The target is a DUF6894 domain-containing protein from the soil bacterium *Mesorhizobium alhagi*; the stretch used here may be one domain of it. The binder is a small designed protein of 69 residues. All the structures below are computer models, and every outcome is an estimate calculated from predicted interface scores, not a laboratory measurement.

Target sequence: MGQRRFGAMAKYYFDVRDNDVVYPDEDGMEQSSLANVRAEAIQTLAEYVRSTLRDETRHTLRVDVHDEDSRPVLHAVMVFEVEISGPAASGYSQ
Starting binder sequence: SIIIISVRIKVDEDADGDPHILIVFVGEGSRVFDVHIKARDATTKRQAVRKALLEVVRTLEETADRVRQ

Predicted starting complex, target first:
């Protein structure tokens, strides 16, 4: 009954890498579907983008998701770069 | 499976000569879209990056909500 309410509940670990810095997920999170795992990986990216608002102009953020048996499940990579063009020299930039 | 999100943030001028931020966001499965932000009070590189990153956060959170449904 209880597990059926959440489908096939399983625990997943969302390890984050921000450039060369690694933040292992020591706690894990229970999720009831692969769609929820994907959504949580995206949410984890958003959390780390928010934490980098200080000064960085280039980040490669990676979330590696694995299960309780350390089997890889999925990963999400976000690469962002900032390009600042000169006011007159760029004219149009679409 | 793999989720790849590429974001290019470009700080440029609009037709009126005002600074604006263009975010080109390429999400999983295809969607390319532009987010245009007037950066009138973001005259420094840091301020422009901050505004762009906050918009990226908003977009990611909306995407996560859509995927969850």
């Amino acid at each position: 009954m209880g597990q059926r309410r959440f489908g096939a509940m399983a625990k997943y670990y969302f390890d984050v890498r921000d450039n060369d810095v690694v933040y292992p997920d020591e706690d894990g999170m229970e999720q009831s579907s692969l769609a929820n795992v994907r959504a949580e990986a995206i949410q984890t990216l958003a959390e780390y983008v928010r934490s980098t608002l200080r000064d960085e102009t280039r980040h490669t953020l990676r979330v590696d998701v694995h299960d309780e048996d350390s089997r890889p499940v999925l990963h999400a990579v976000m690469v962002f770069e900032v390009e600042i063009s000169g006011p007159a020299a760029s004219g149009y930039s679409q | 499976s793999i989720i790849i999100i590429s974001v290019r943030i470009k700080v440029d001028e609009d037709a009126d000569g005002d600074p604006h931020i263009l975010i080109v966001f390429v999400g999983e499965g295809s969607r390319v879209f532009d987010v245009h932000i007037k950066a009138r009070d973001a005259t420094t590189k840091r301020q422009a990056v901050r505004k762009a990153l906050l918009e990226v956060v908003r977009t990611l959170e909306e995407t996560a909500d859509r995927v969850r449904q």

The site on the target combines a strand, Val73 to Ser85, with a helix that runs from about Ala35 to Arg50. The strand offers its backbone for pairing and shows mostly greasy side chains, such as Leu74, Met78, Phe80, Val82 and Ile84. The helix adds Ala39, Ile42, Leu45 and Ala46, with charged Arg38, Glu40 and Arg50 around them. In the starting model, the binder's first strand (residues 2 to 13) pairs with the target strand, and its long helix lies across the greasy side chains. Binder Leu60, for example, reaches Ile42, Leu45, Ala46 and Met78. Each mutant below is compared with the best design so far, and its substitution is kept only if the mutant is predicted to be better.

Problem: Binder Ile9, in the first strand, packs on target Val82 and forms backbone hydrogen bonds with Glu81 and Glu83. What does I9V do?

Solution: Predicted affinity is essentially unchanged, so Ile9 stays. Val9 keeps the packing and both backbone bonds, though binder Ser1 loses its backbone bond with His75. The likely reason is that valine is also greasy, only slightly smaller.

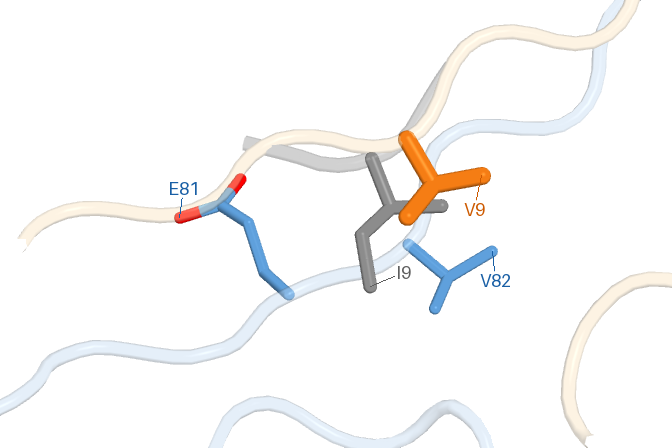
I9V with target residues Glu81 and Val82; the old side chain is gray, the new one orange and the target's residues blue. Here and below, any dashes link polar atoms that lie close in one sampled model; the discussion ignores those that don't recur across predictions.

Problem: Binder Ser6, also in the first strand, makes only slight contact with target Val79. What follows from S6E?

Solution: The model sees no real difference, and Ser6 is retained. Glu6 touches Val79 just as lightly, while binder Glu13 loses its packing on Pro87. With so little contact before or after, the charge probably has little to act on here.

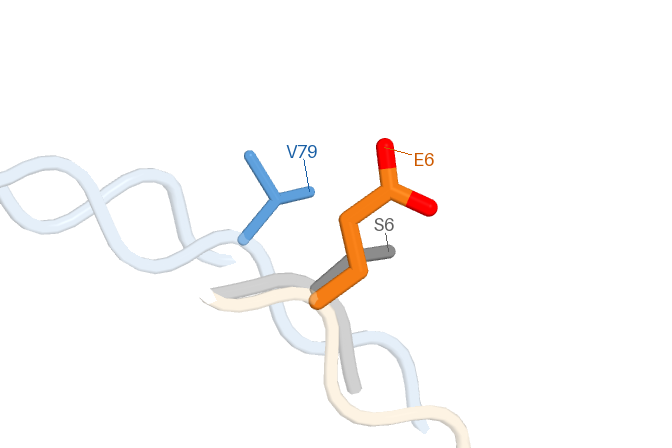
S6E with target residue Val79.

Problem: Binder Arg68, near the end of the helix, packs on target Ala39 and forms a salt bridge with Glu40. How does R68H fare?

Solution: The mutant is less likely to bind, by the model, and Arg68 stays. The histidine has no well-defined position in the prediction, and the salt bridge is gone. Histidine is often uncharged, so it is probably a weaker partner for Glu40.

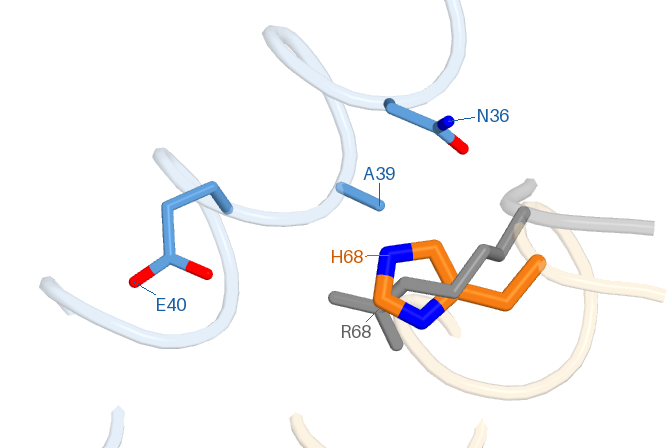
R68H with target residues Asn36, Ala39 and Glu40.

Problem: Binder Ala64, on the helix, packs on target Ala39 and Ile42. What does the small polar side chain of A64S bring?

Solution: It scores level with the best design so far, which keeps Ala64. Ser64 holds both packing contacts and adds a side-chain hydrogen bond to the backbone of Ala39. That bond may be offset by placing a polar group beside greasy Ile42.

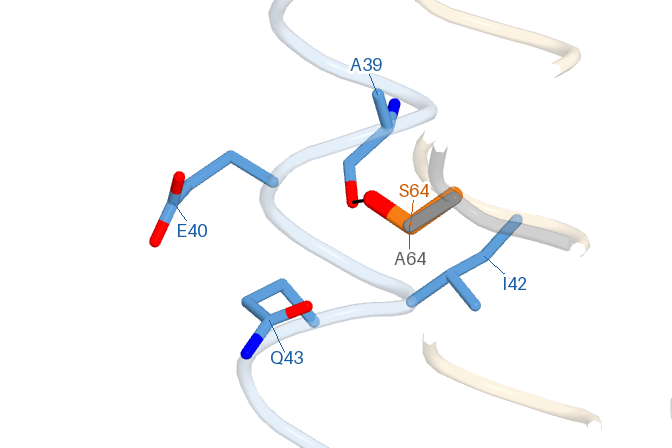
A64S with target residues Ala39, Glu40, Ile42 and Gln43.

Problem: Return to binder Ser6 and its light touch on target Val79. What is the effect of S6V?

Solution: Predicted affinity increases, and S6V is carried forward. Val6 itself still only grazes Val79. Elsewhere, binder Ile3 gains packing on Leu74 and Ala64 on Gln43, while Ile2 loses His75 and Lys10 loses Glu83. A greasy side chain plausibly suits Val79 better than a polar one, but the contacts explain the gain only in part.

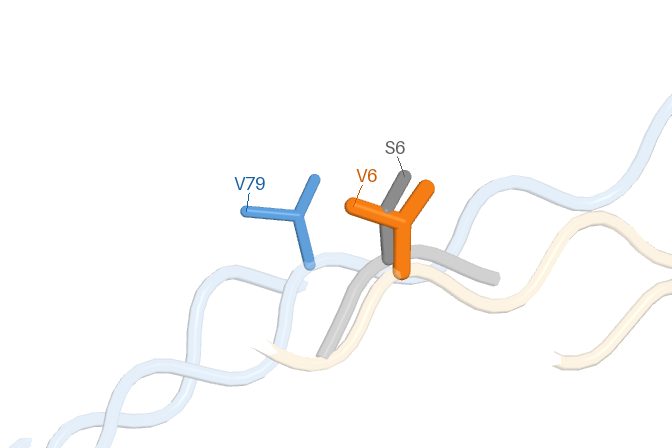
S6V with target residue Val79.

Problem: Binder Val7 packs on target Met78 and Phe80, and its backbone bonds with Val79 and Glu81. What happens with V7I, which adds a single carbon?

Solution: The mutant is far inferior by the score, so Val7 remains. Ile7 keeps every contact listed for Val7, but binder Ile3 loses Leu74 and Ala64 loses Gln43. Perhaps there is little room for extra bulk, though these contacts do not account for so large a drop.

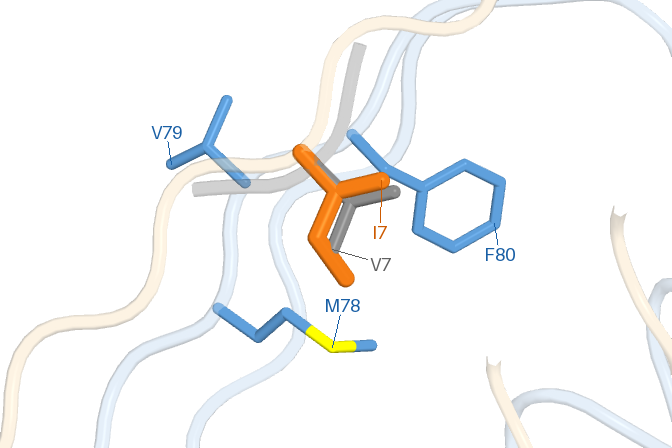
V7I with target residues Met78, Val79 and Phe80.

Problem: Binder Val11, towards the end of the first strand, forms backbone hydrogen bonds with target Glu83 and Ser85. What does V11Y change?

Solution: It underperforms the best design so far in silico, and Val11 is kept. Tyr11 preserves both backbone bonds but gains no side-chain contact of note. Binder Ile2 picks up His75, and Ala64 loses Gln43. The large aromatic ring seems to add bulk without finding a partner.

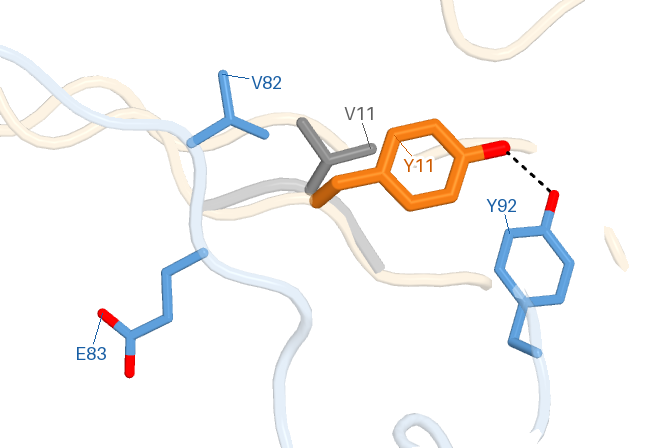
V11Y with target residues Val82, Glu83 and Tyr92.

Problem: Binder Ile3 packs on target Arg38, Ile42, Leu74 and Ala76, and its backbone bonds with His75 and Val77. How does I3L, a change of shape at equal size, turn out?

Solution: Predicted affinity falls, and Ile3 stays. Leu3 keeps the backbone bonds and the packing on Ile42 and Ala76, but loses Arg38 and Leu74. Binder Val67 gains Ala35. The differently branched side chain probably fills this spot less well.

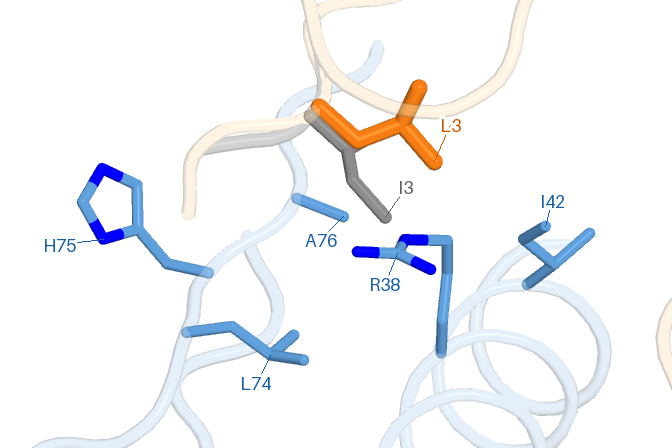
I3L with target residues Arg38, Ile42, Leu74, His75 and Ala76.

Problem: In the best design so far, binder Arg68 packs on target Ala39, and its salt bridge with Glu40 no longer appears. What does R68I do?

Solution: The result is again a mutant less likely to bind, by the model, so the arginine survives. Ile68 only skims Ala35, Asn36 and Ala39, although binder Ile2 gains His75. Losing a long, positively charged side chain near Glu40 may be the cost, as it may be with histidine.

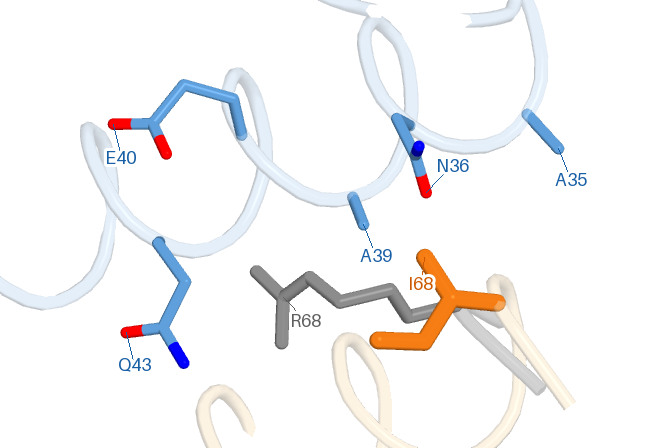
R68I with target residues Ala35, Asn36, Ala39, Glu40 and Gln43.

Problem: Binder Ile9 still packs on target Val82 and pairs with Glu81 and Glu83 through its backbone. What if the side chain becomes long and positive, as in I9R?

Solution: Predicted affinity drops sharply, and the substitution is discarded. Arg9 retains the listed contacts, yet three are lost elsewhere: Ile3 with Leu74, Leu60 with Met78 and Ala64 with Gln43. A charge among greasy neighbors such as Val82 is the probable fault.

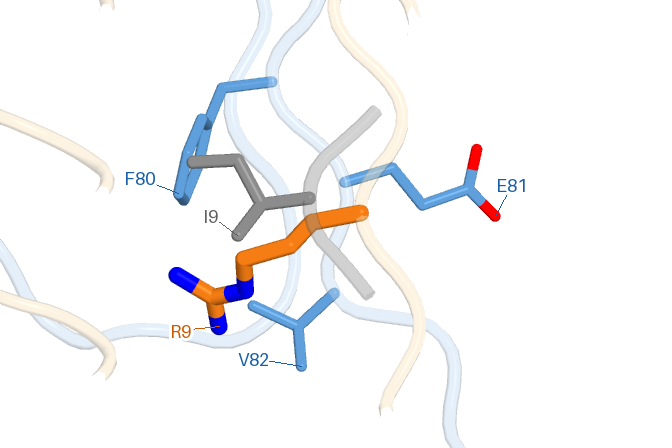
I9R with target residues Phe80, Glu81 and Val82.

Problem: Binder Ile5 packs on target Met78 and forms backbone bonds with Val77 and Val79. What is the result of I5L?

Solution: By the score, this mutant is inferior, and Ile5 remains. Leu5 makes the same contacts, and the only recorded loss is that of binder Ile3 with Leu74. The contacts give no clear reason for the decline.

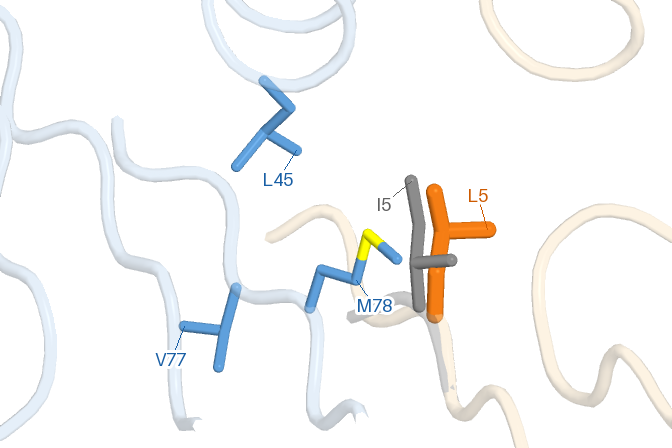
I5L with target residues Leu45, Val77 and Met78.

Problem: Binder Ile3 touches target Arg38, Ile42, Leu74 and Ala76. What does trimming it by one carbon, I3V, do?

Solution: The shorter side chain underperforms in silico, so Ile3 is retained. Val3 holds its backbone bonds with His75 and Val77 and still packs on Ala76, but Arg38, Ile42 and Leu74 are out of contact. Valine is probably too small to reach them all.

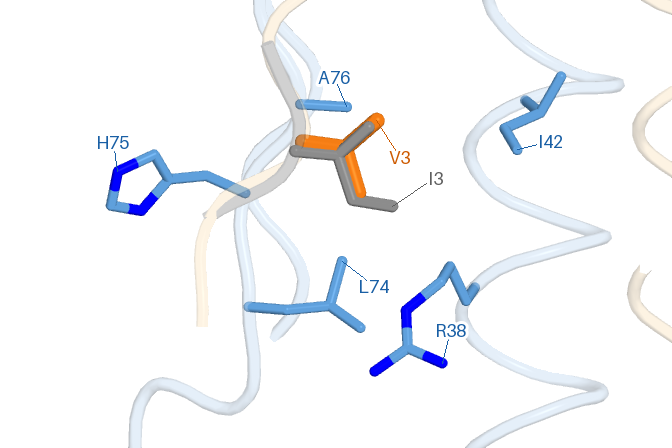
I3V with target residues Arg38, Ile42, Leu74, His75 and Ala76.

Problem: Binder Val6 lightly touches target Val79. How does V6R compare?

Solution: Predicted affinity decreases, and Val6 stays in place. Arg6 touches Val79 as lightly as before, with no new partner for its charge. A positively charged group probably suits this greasy neighbor less than valine does.

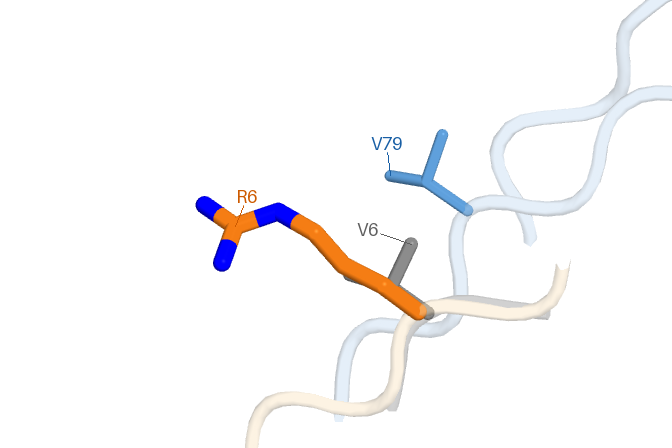
V6R with target residue Val79.

Problem: Binder Pro19 sits in the second strand and has no steady contact with the target. What does P19I do?

Solution: The mutant is far superior by the score, and P19I joins S6V in the best design so far. Ile19 does not touch the target either. The gains are at the first strand: Ser1 hydrogen-bonds to Arg38, Asp12 to Ser85, and Glu13 forms a backbone bond with Ser85. Isoleucine suits a strand better than proline does, so the binder's own fold may be steadier.

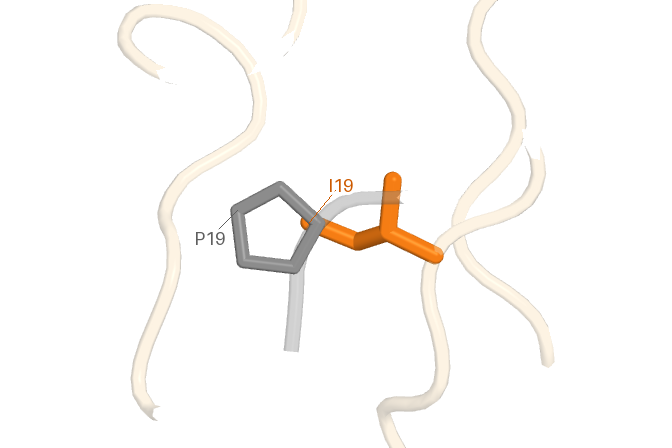
P19I, with no target residue close enough to be drawn.

Problem: Binder Lys45, on the helix, packs on target Ile84, and its side chain hydrogen-bonds to the backbone of Pro87. What does K45S do?

Solution: It is less likely to bind, by the model, and Lys45 is kept. Ser45 just brushes Ile84 and loses the bond to Pro87. Binder Ser1 also loses Arg38, and Ile9 loses Phe80. Serine is probably too short to replace lysine's reach.

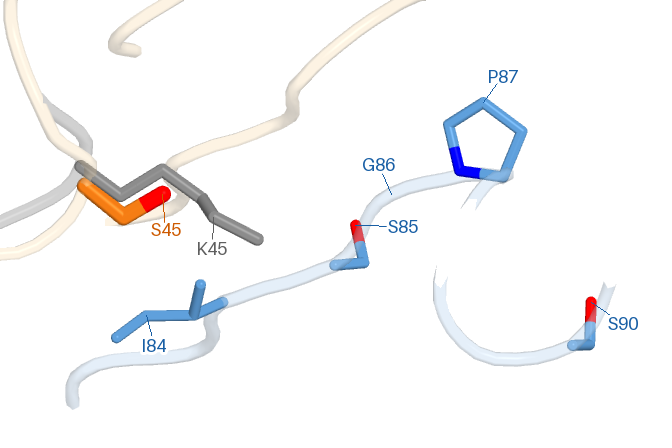
K45S with target residues Ile84, Ser85, Gly86, Pro87 and Ser90.

Problem: Binder Arg8 forms a salt bridge with target Glu81. What becomes of that in R8H?

Solution: Predicted affinity holds steady, so Arg8 stays. His8 gives up the salt bridge and packs on Glu83 instead. One contact may roughly make up for the other.

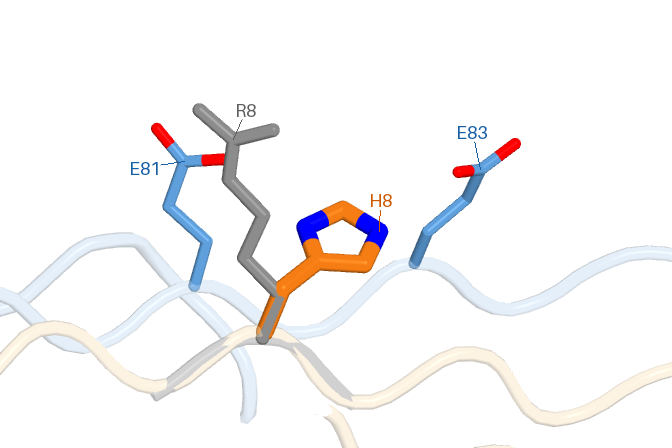
R8H with target residues Glu81 and Glu83.

Problem: Binder Glu13 packs on target Pro87 and forms a backbone bond with Ser85. What does E13M, which removes the charge, change?

Solution: The two designs come out about even, and Glu13 is retained. Met13 keeps both contacts. Binder Lys45 gains a side-chain bond to the backbone of Ser85, while Ser1 loses Arg38. Glutamate's charge has no recorded partner on the target, which may be why its removal costs little.

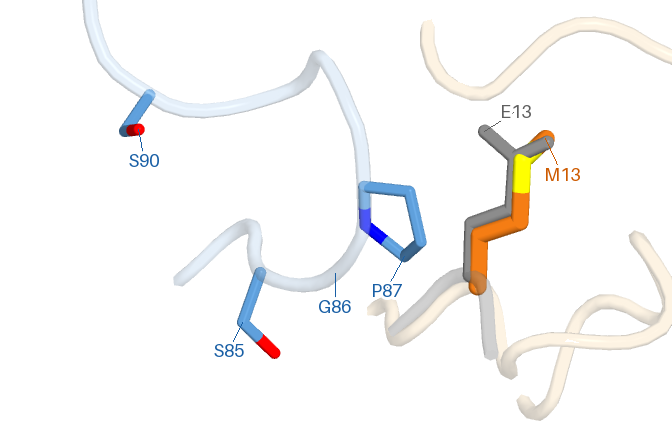
E13M with target residues Ser85, Gly86, Pro87 and Ser90.

Problem: Binder Val7 packs on target Met78 and Phe80 and pairs with Val79 and Glu81. What does a large aromatic ring do there, in V7F?

Solution: Predicted affinity falls, and Val7 stays. Phe7 keeps Met78 and the backbone bonds but loses Phe80, and binder Ser1 loses Arg38. As with isoleucine, the added bulk may fit poorly.

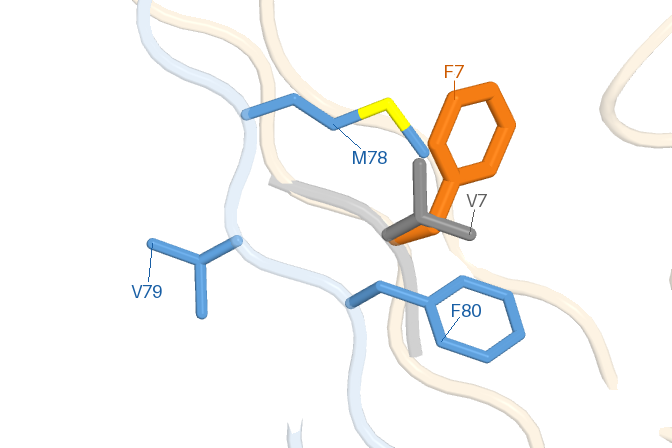
V7F with target residues Met78, Val79 and Phe80.

The overall best is therefore the starting design with S6V and P19I, and it is predicted to be far better than the start.

Final binder sequence: SIIIIVVRIKVDEDADGDIHILIVFVGEGSRVFDVHIKARDATTKRQAVRKALLEVVRTLEETADRVRQ

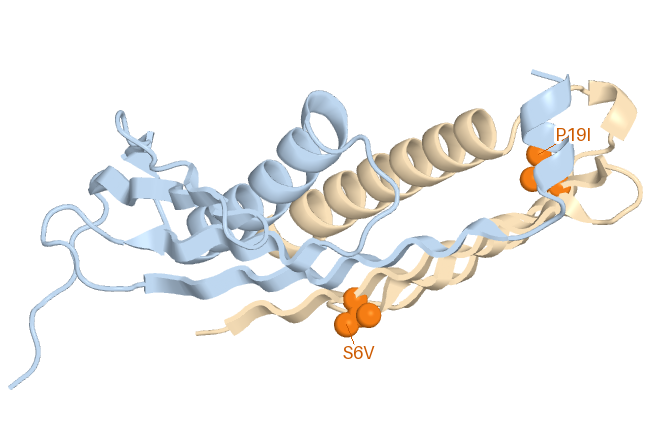
The whole final complex, with the target pale blue, the binder pale orange and the side chains that differ from the start shown as orange spheres.

What this target wants, as far as the predictions show, is a strand that pairs along Val73 to Ser85 and a helix that covers the greasy side chains beside it. In the binder's first strand, the predictions favor isoleucine at position 3 over leucine or valine, and isoleucine at 5 over leucine. Position 7 favors valine over the bulkier isoleucine and phenylalanine, and 11 favors valine over tyrosine. Position 9 accepts isoleucine or valine, but arginine is heavily penalized. At 6, valine scores better than serine or arginine, and glutamate only matches serine.

On the helix, positions 49, 53 and 60 carry greasy contacts, though no substitution tests them. Position 45 favors the long lysine over serine, and 68 favors arginine over histidine or isoleucine. Positions 8, 13 and 64 tolerate the single changes tried. The large predicted gain from P19I, away from the interface, suggests that a strand-friendly residue in the binder's own fold can matter as much as a direct contact. The main things to avoid are arginine at positions 6 and 9, extra bulk at positions 7 and 11, and a short side chain at 45, where a long one reaches the target.